The target was the LSM complex subunit lsm5 from Schizosaccharomyces pombe.

Target sequence: MSMTILPLELIDKCIGSNLWVIMKSEREFAGTLVGFDDYVNIVLKDVTEYDTVTGVTEKHSEMLLNGNGMCMLIPGGKPE

Starting minibinder sequence: SKKLEKFKEKHPEFFDEMDKMLDDFEKKAEYISEEALEELVKEQNKKFLKLLEKVKEKPGGNLALLLTLVLQYAKKLRKIVDEVLKKNQ

Computed backbone of the complex, before any changes:
Amino acid sequence: MSMTILPLELIDKCIGSNLWVIMKSEREFAGTLVGFDDYVNIVLKDVTEYDTVTGVTEKHSEMLLNGNGMCMLIPGGKPE
Amino acid sequence: SKKLEKFKEKHPEFFDEMDKMLDDFEKKAEYISEEALEELVKEQNKKFLKLLEKVKEKPGGNLALLLTLVLQYAKKLRKIVDEVLKKNQ
Repeated sequence: MSMTILPLELIDKCIGSNLWVIMKSEREFAGTLVGFDDYVNIVLKDVTEYDTVTGVTEKHSEMLLNGNGMCMLIPGGKPE
Repeated sequence: SKKLEKFKEKHPEFFDEMDKMLDDFEKKAEYISEEALEELVKEQNKKFLKLLEKVKEKPGGNLALLLTLVLQYAKKLRKIVDEVLKKNQ
């Protein structure tokens, strides 16, 4: 691999903790970070998906989120 | 997203500095050989690490800012590098 990866160490420290993920689209996710790759594609478990336009929520046991679609990563999950 | 734009408005100095360094990197990378690209990326990463140190110096610990800056930087850097490598094919 010719490209040196940046300080993803900060994201690595979040493995096992809850994250609030805000997408470019009108979707957000809250779940436990299982892992990620050099493109910041992430795997979450025990996930709640929020459709911010409709207010609908959906639960997933595990899912992969594409890094290209993400805008923000917020530690501690989505506030109640 | 609107949340990202509002967040950037709260911390414009860091996002503006990141965007400027990536713009400068993109200009340098446009005509560089593939062999020299790896070293240019290493130098760019050093600049970004210095920016993160400035964020860490702020009182109150801003982990959301740090994580969001890392996310945005990684995405933009990879897009630039991928475009350079695509042009060399």

All structures and binding effects described here were computed rather than measured.

The first mutant was E38S/L52F/K75V. Binder E38 and L52, in helix 3, had no stable target contacts. K75, in helix 4, touched target G67 and N68 and hydrogen-bonded to the N68 and M70 backbones, near the like-charged target K24. Against the starting design, the initial reference, predicted binding was equivalent, and the substitutions were not kept. S38 met target M3, F52 reached target L10, and V75 lay against target V40 and N68. Added packing may have offset the lost hydrogen bonds.

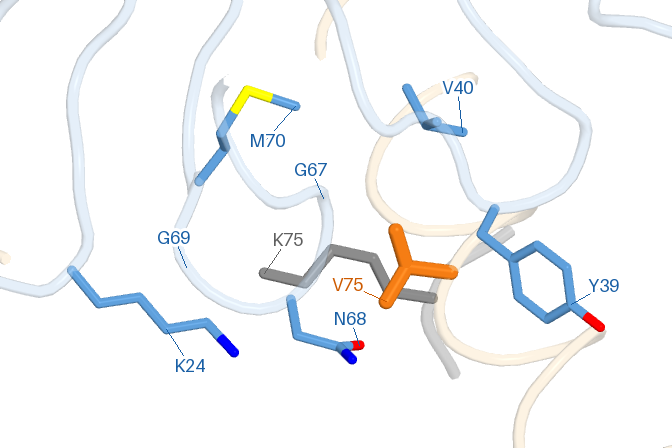
K75V near target K24, V40, G67, N68 and M70, with the old side chain gray, the new one orange and target residues blue. Only one of the repeated predictions is pictured each time, with dashes for its possible hydrogen bonds; a bond that most other predictions lack is treated as absent in the text.

L71W/K75L paired another replacement of that lysine with a change at L71, which sat in helix 4 among target V40, M70, C71, M72 and L73. Carrying both, the binder was predicted to be far weaker than the reference. W71 gained target I11, I42 and G67 but lost C71 and M72, while L75 touched target V40 and G67 without hydrogen bonds. Binder L67 also lost target I11, suggesting that the bulky indole crowded its neighbor, although neither substitution was tested alone.

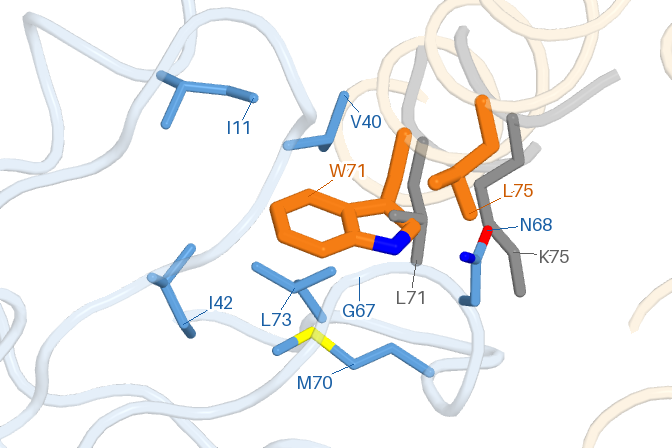
L71W/K75L among target I11, V40, I42, G67, M70 and L73.

L4I/L52F/L71F altered the same leucine, the noncontacting L52, and L4, which rested on target C71 and M72 from helix 1. The predicted effect was a large reduction in binding. The binder could not be placed reliably, so no contacts were available to explain it. An aromatic residue at position 71 was, however, a feature shared with the preceding mutant.

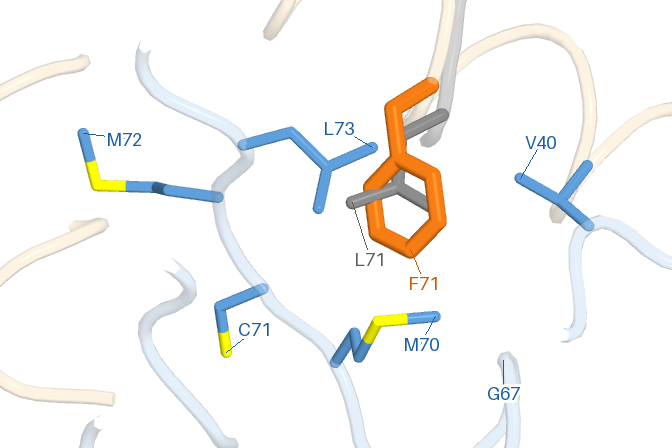
L71F with target V40, G67 and M70 to L73.

F48Y/K75Q added a hydroxyl to the helix 3 ring that touched target P7 and replaced the backbone-binding lysine with a neutral amide. Relative to the reference, the prediction was worse. Y48 only grazed target L6, whereas Q75 hydrogen-bonded to the target G67 and M70 backbones. Binder L67 lost target C14 and P75, and binder L71 lost target L73. Because backbone bonding persisted, poorer hydrophobic packing seemed the likelier cause.

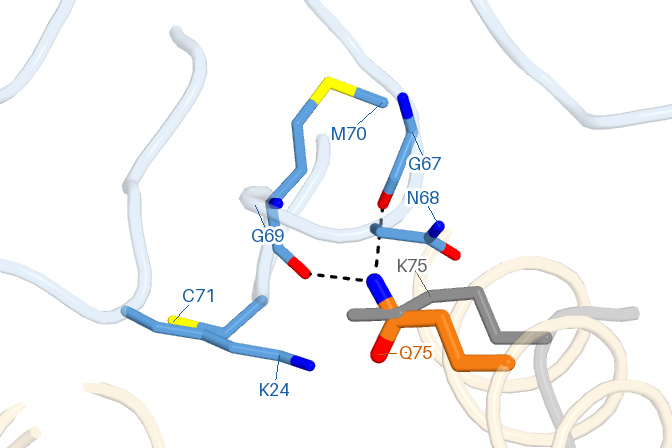
K75Q beside target K24 and G67 to C71.

L4F/N45S/Q72H spanned three helices. Binder L4 had touched target C71 and M72, N45 had brushed target I5, and Q72 had hydrogen-bonded to the target C71 backbone. With these substitutions, the binder was expected to be stronger, and it became the reference. F4 kept both partners, S45 settled against target L6 and P7, and H72 added packing on target C71 to the existing bond. Binder V70 also gained target P7 and L10. The rings may have covered the sulfur-containing patch more fully, and serine may have allowed a closer approach, but their contributions were not separated.

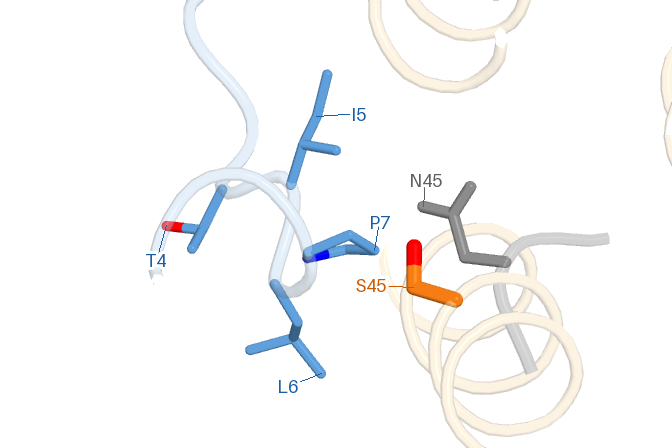
N45S alongside target T4, I5, L6 and P7.

E38Y/A64Y placed tyrosines where binder E38 now touched target M3 and where A64, in helix 4, met target I74. Together they sharply reduced predicted binding. No reliable arrangement of the complex emerged, leaving the cause uncertain. One possibility was that a site suited to alanine's methyl group had no room for a ring.

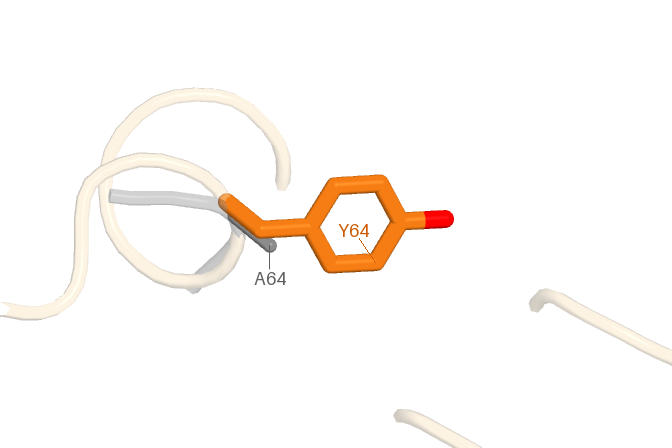
A64Y, with the previous binder superimposed on the new pose.

L63D/Y73F changed two helix 4 residues, L63 against target P75 and Y73 against target I5 and P7. Compared with the reference, the prediction was slightly better, and both substitutions were carried forward. D63 still touched target P75, and F73 retained only target P7. With no new interactions, the contacts did not explain the small gain.

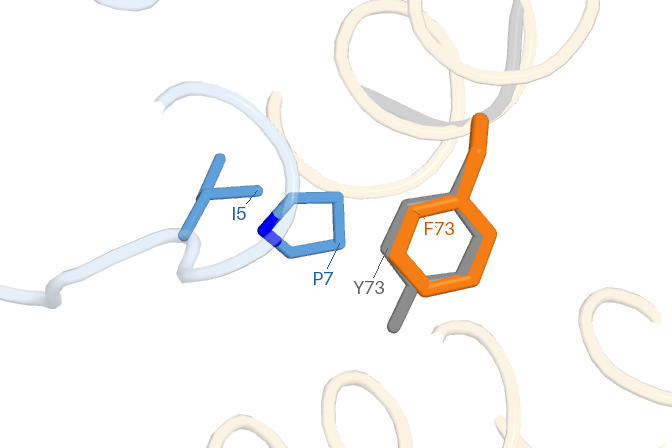
Y73F next to target I5 and P7.

Q44T/L49M lay in helix 3, where Q44 had no persistent partner and L49 touched target L6 and P7. Carrying this pair, the binder was predicted to be no different from the reference, which was retained. T44 stayed out of contact, and M49 met target P7 and L10. The flexible methionine apparently exchanged one nonpolar contact for a comparable one.

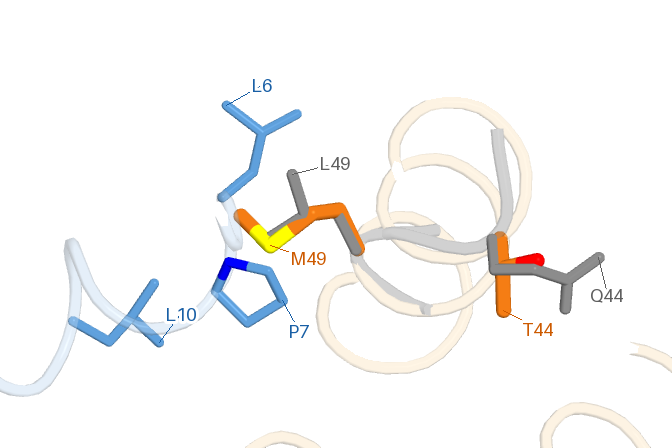
Q44T/L49M with target L6, P7 and L10.

E9K/M21Q/V81I combined two noncontacting positions in helices 1 and 2 with V81, which touched target M3 from helix 4. The substitutions slightly boosted predicted binding, and this mutant became the reference. K9 and Q21 made no lasting target contacts, I81 only skimmed target M3 and I5, and binder F73 picked up target I5. The contacts offered little explanation, and changes in the binder's own charge or stability may have contributed.

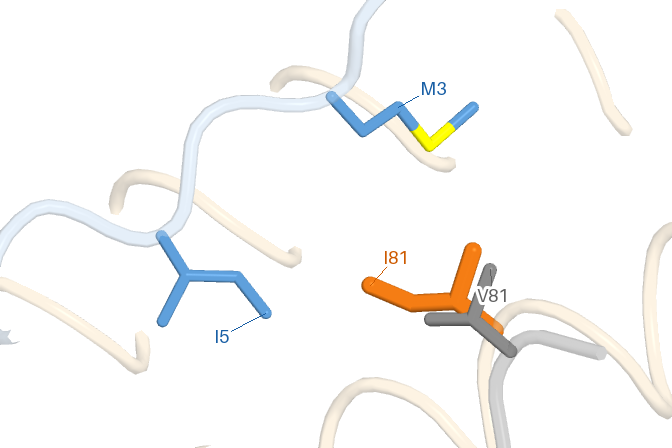
V81I near target M3 and I5.

F4Y/L37V modified the ring lying on target C71 and M72 and shortened a helix 3 residue touching target M3. Mutant and reference were computed to be equivalent, so the reference stood. Y4 and V37 kept the same partners, suggesting that these sites tolerated an added hydroxyl and a smaller aliphatic group, respectively.

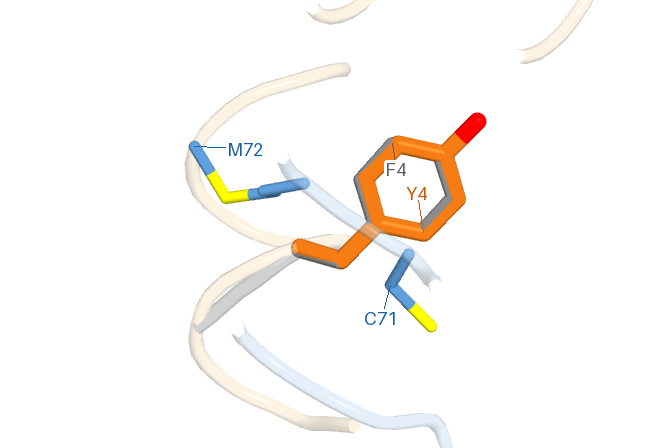
F4Y against target C71 and M72.

In S45N/T68S/L71F, binder S45 had touched target L6 and P7, T68 had touched target M72 and bonded to the target L73 backbone, and L71 had occupied the patch around target V40 and M70. So substituted, the binder was predicted to be weaker than the reference. N45 added bonds to the target T4 and L6 backbones, and S68 preserved its bond, but both S68 and F71 lost target M72. Binder K75 also lost its bonds to target G67 and M70. Removing threonine's methyl group and inserting a rigid ring plausibly disturbed the seating of helix 4.

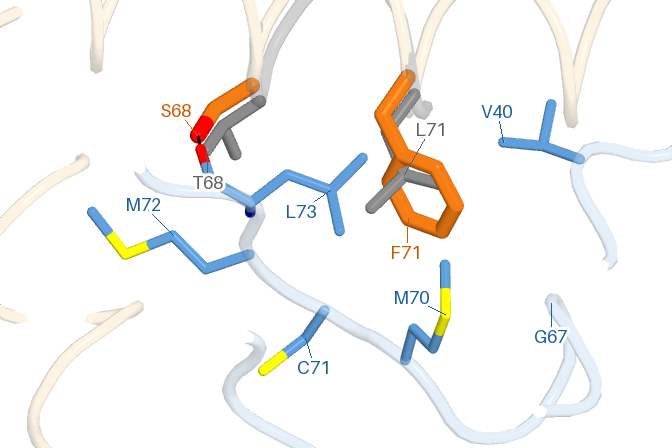
T68S/L71F among target V40, G67 and M70 to L73.

F7V/H72I replaced two rings with branched aliphatic groups. Binder F7 had covered target M72 from helix 1, and H72 had both touched and hydrogen-bonded to target C71. The effect was to reduce predicted binding. V7 still reached target M72, but I72 made only marginal contact with target C71, and its side chain could not form the bond. That loss, the smaller surface of valine, or both probably accounted for the decline.

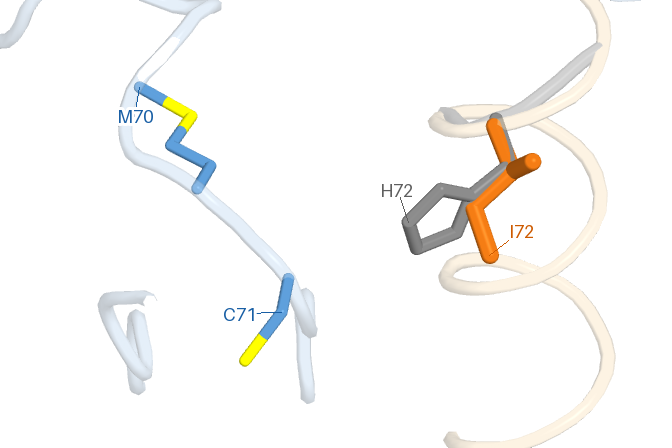
H72I beside target M70 and C71.

L40F/S45N/D63K involved the noncontacting L40 in helix 3, S45 on target L6 and P7, and D63 on target P75. Against the reference, the prediction was about equal, and the mutant was not adopted. F40 found no partner, N45 bonded to the target T4 backbone, and K63 kept target P75. Charge at position 63 thus seemed unimportant, and serine did not appear essential at position 45.

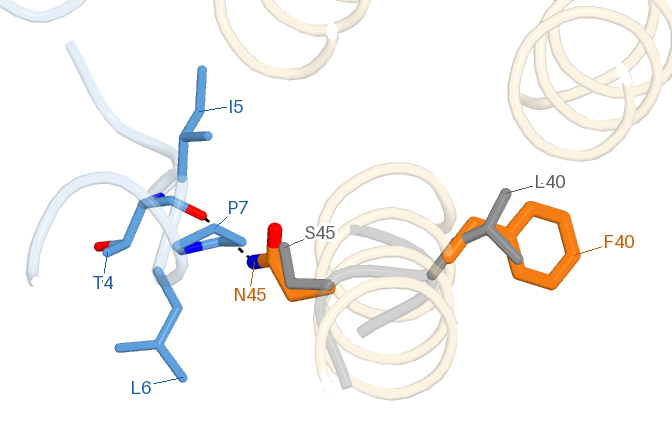
L40F/S45N with target T4 to P7.

L67Y/I81G/L85A lay along helix 4. L67 had contacted target L10, I11, C14, L73 and P75, I81 had grazed target M3 and I5, and L85 had touched target M1. Carrying all three, the binder was expected to bind much like the reference, which stayed in place. Y67 lost target L73 but bonded to the target L10 backbone, G81 brushed target M3, and A85 lost contact. Either the helix end contributed little, or tyrosine compensated for its smaller side chains.

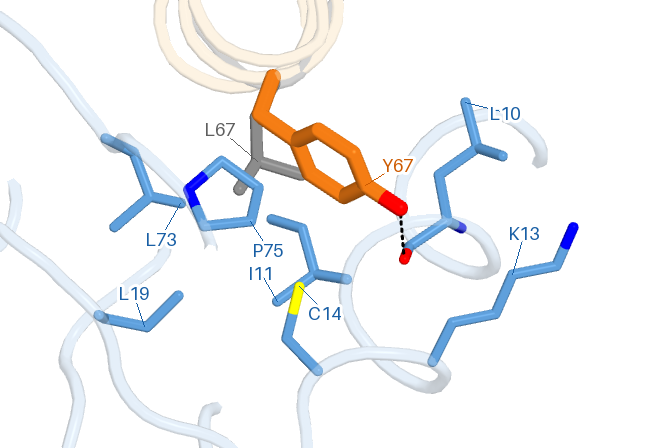
L67Y among target L10, I11, C14, L73 and P75.

K3E/S45N revisited the serine on target L6 and P7 and reversed a helix 1 charge. Binder K3 had touched target I22 and formed a salt bridge with target E28, close to target K78. The pair left predicted binding essentially as it was and was not kept. E3 retained only target I22, while N45 bonded to the target T4 and L6 backbones. These bonds, or relief of the repulsion between lysines, may have balanced the lost salt bridge.

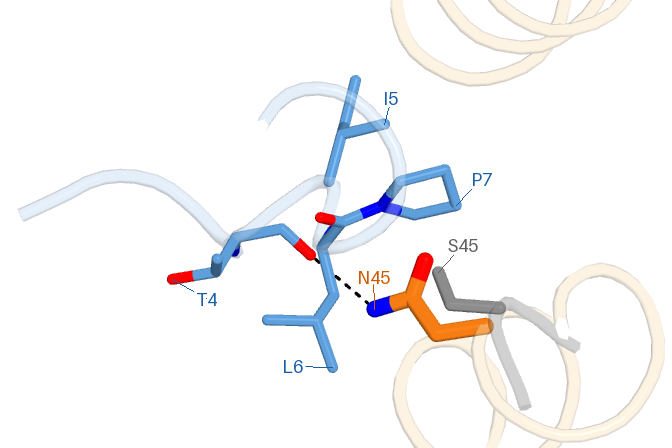
S45N alongside target T4, I5, L6 and P7.

The best design overall carried L4F/E9K/M21Q/N45S/L63D/Q72H/Y73F/V81I. It was predicted to bind far better than the starting design, with a confidently modelled interface.

Final sequence: SKKFEKFKKKHPEFFDEMDKQLDDFEKKAEYISEEALEELVKEQSKKFLKLLEKVKEKPGGNDALLLTLVLHFAKKLRKIIDEVLKKNQ

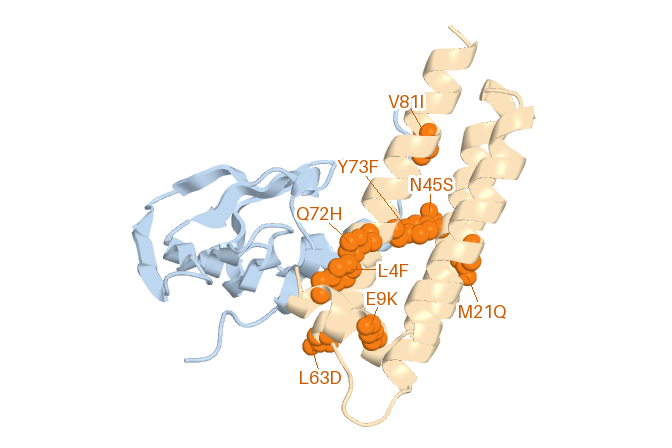
The final complex, with the target pale blue, the binder pale orange and side chains differing from the start as orange spheres.

Overall, the predictions favored a hydrophobic helix 4 face, with binder L67 and V70 on target L10 and I11, and binder L71 between target V40 and the M70 to L73 segment. Leucine was preferred at position 71, whereas position 67 also accepted tyrosine. Around this core, the favored designs bonded to the target backbone through binder T68, H72 and K75, although valine was tolerated at 75 in one combination. They covered target C71 and M72 with aromatic residues at binder positions 4 and 7, and surrounded target P7 with nonpolar side chains at 48, 49 and 73 and serine or asparagine at 45. Either charge was tolerated at binder positions 3 and 63. The changes to avoid, each inferred from combined substitutions, were aromatic residues at 71 above all, tyrosines at 38 and 64 together, F48Y/K75Q, and replacement of the rings at 7 and 72 by branched aliphatic side chains.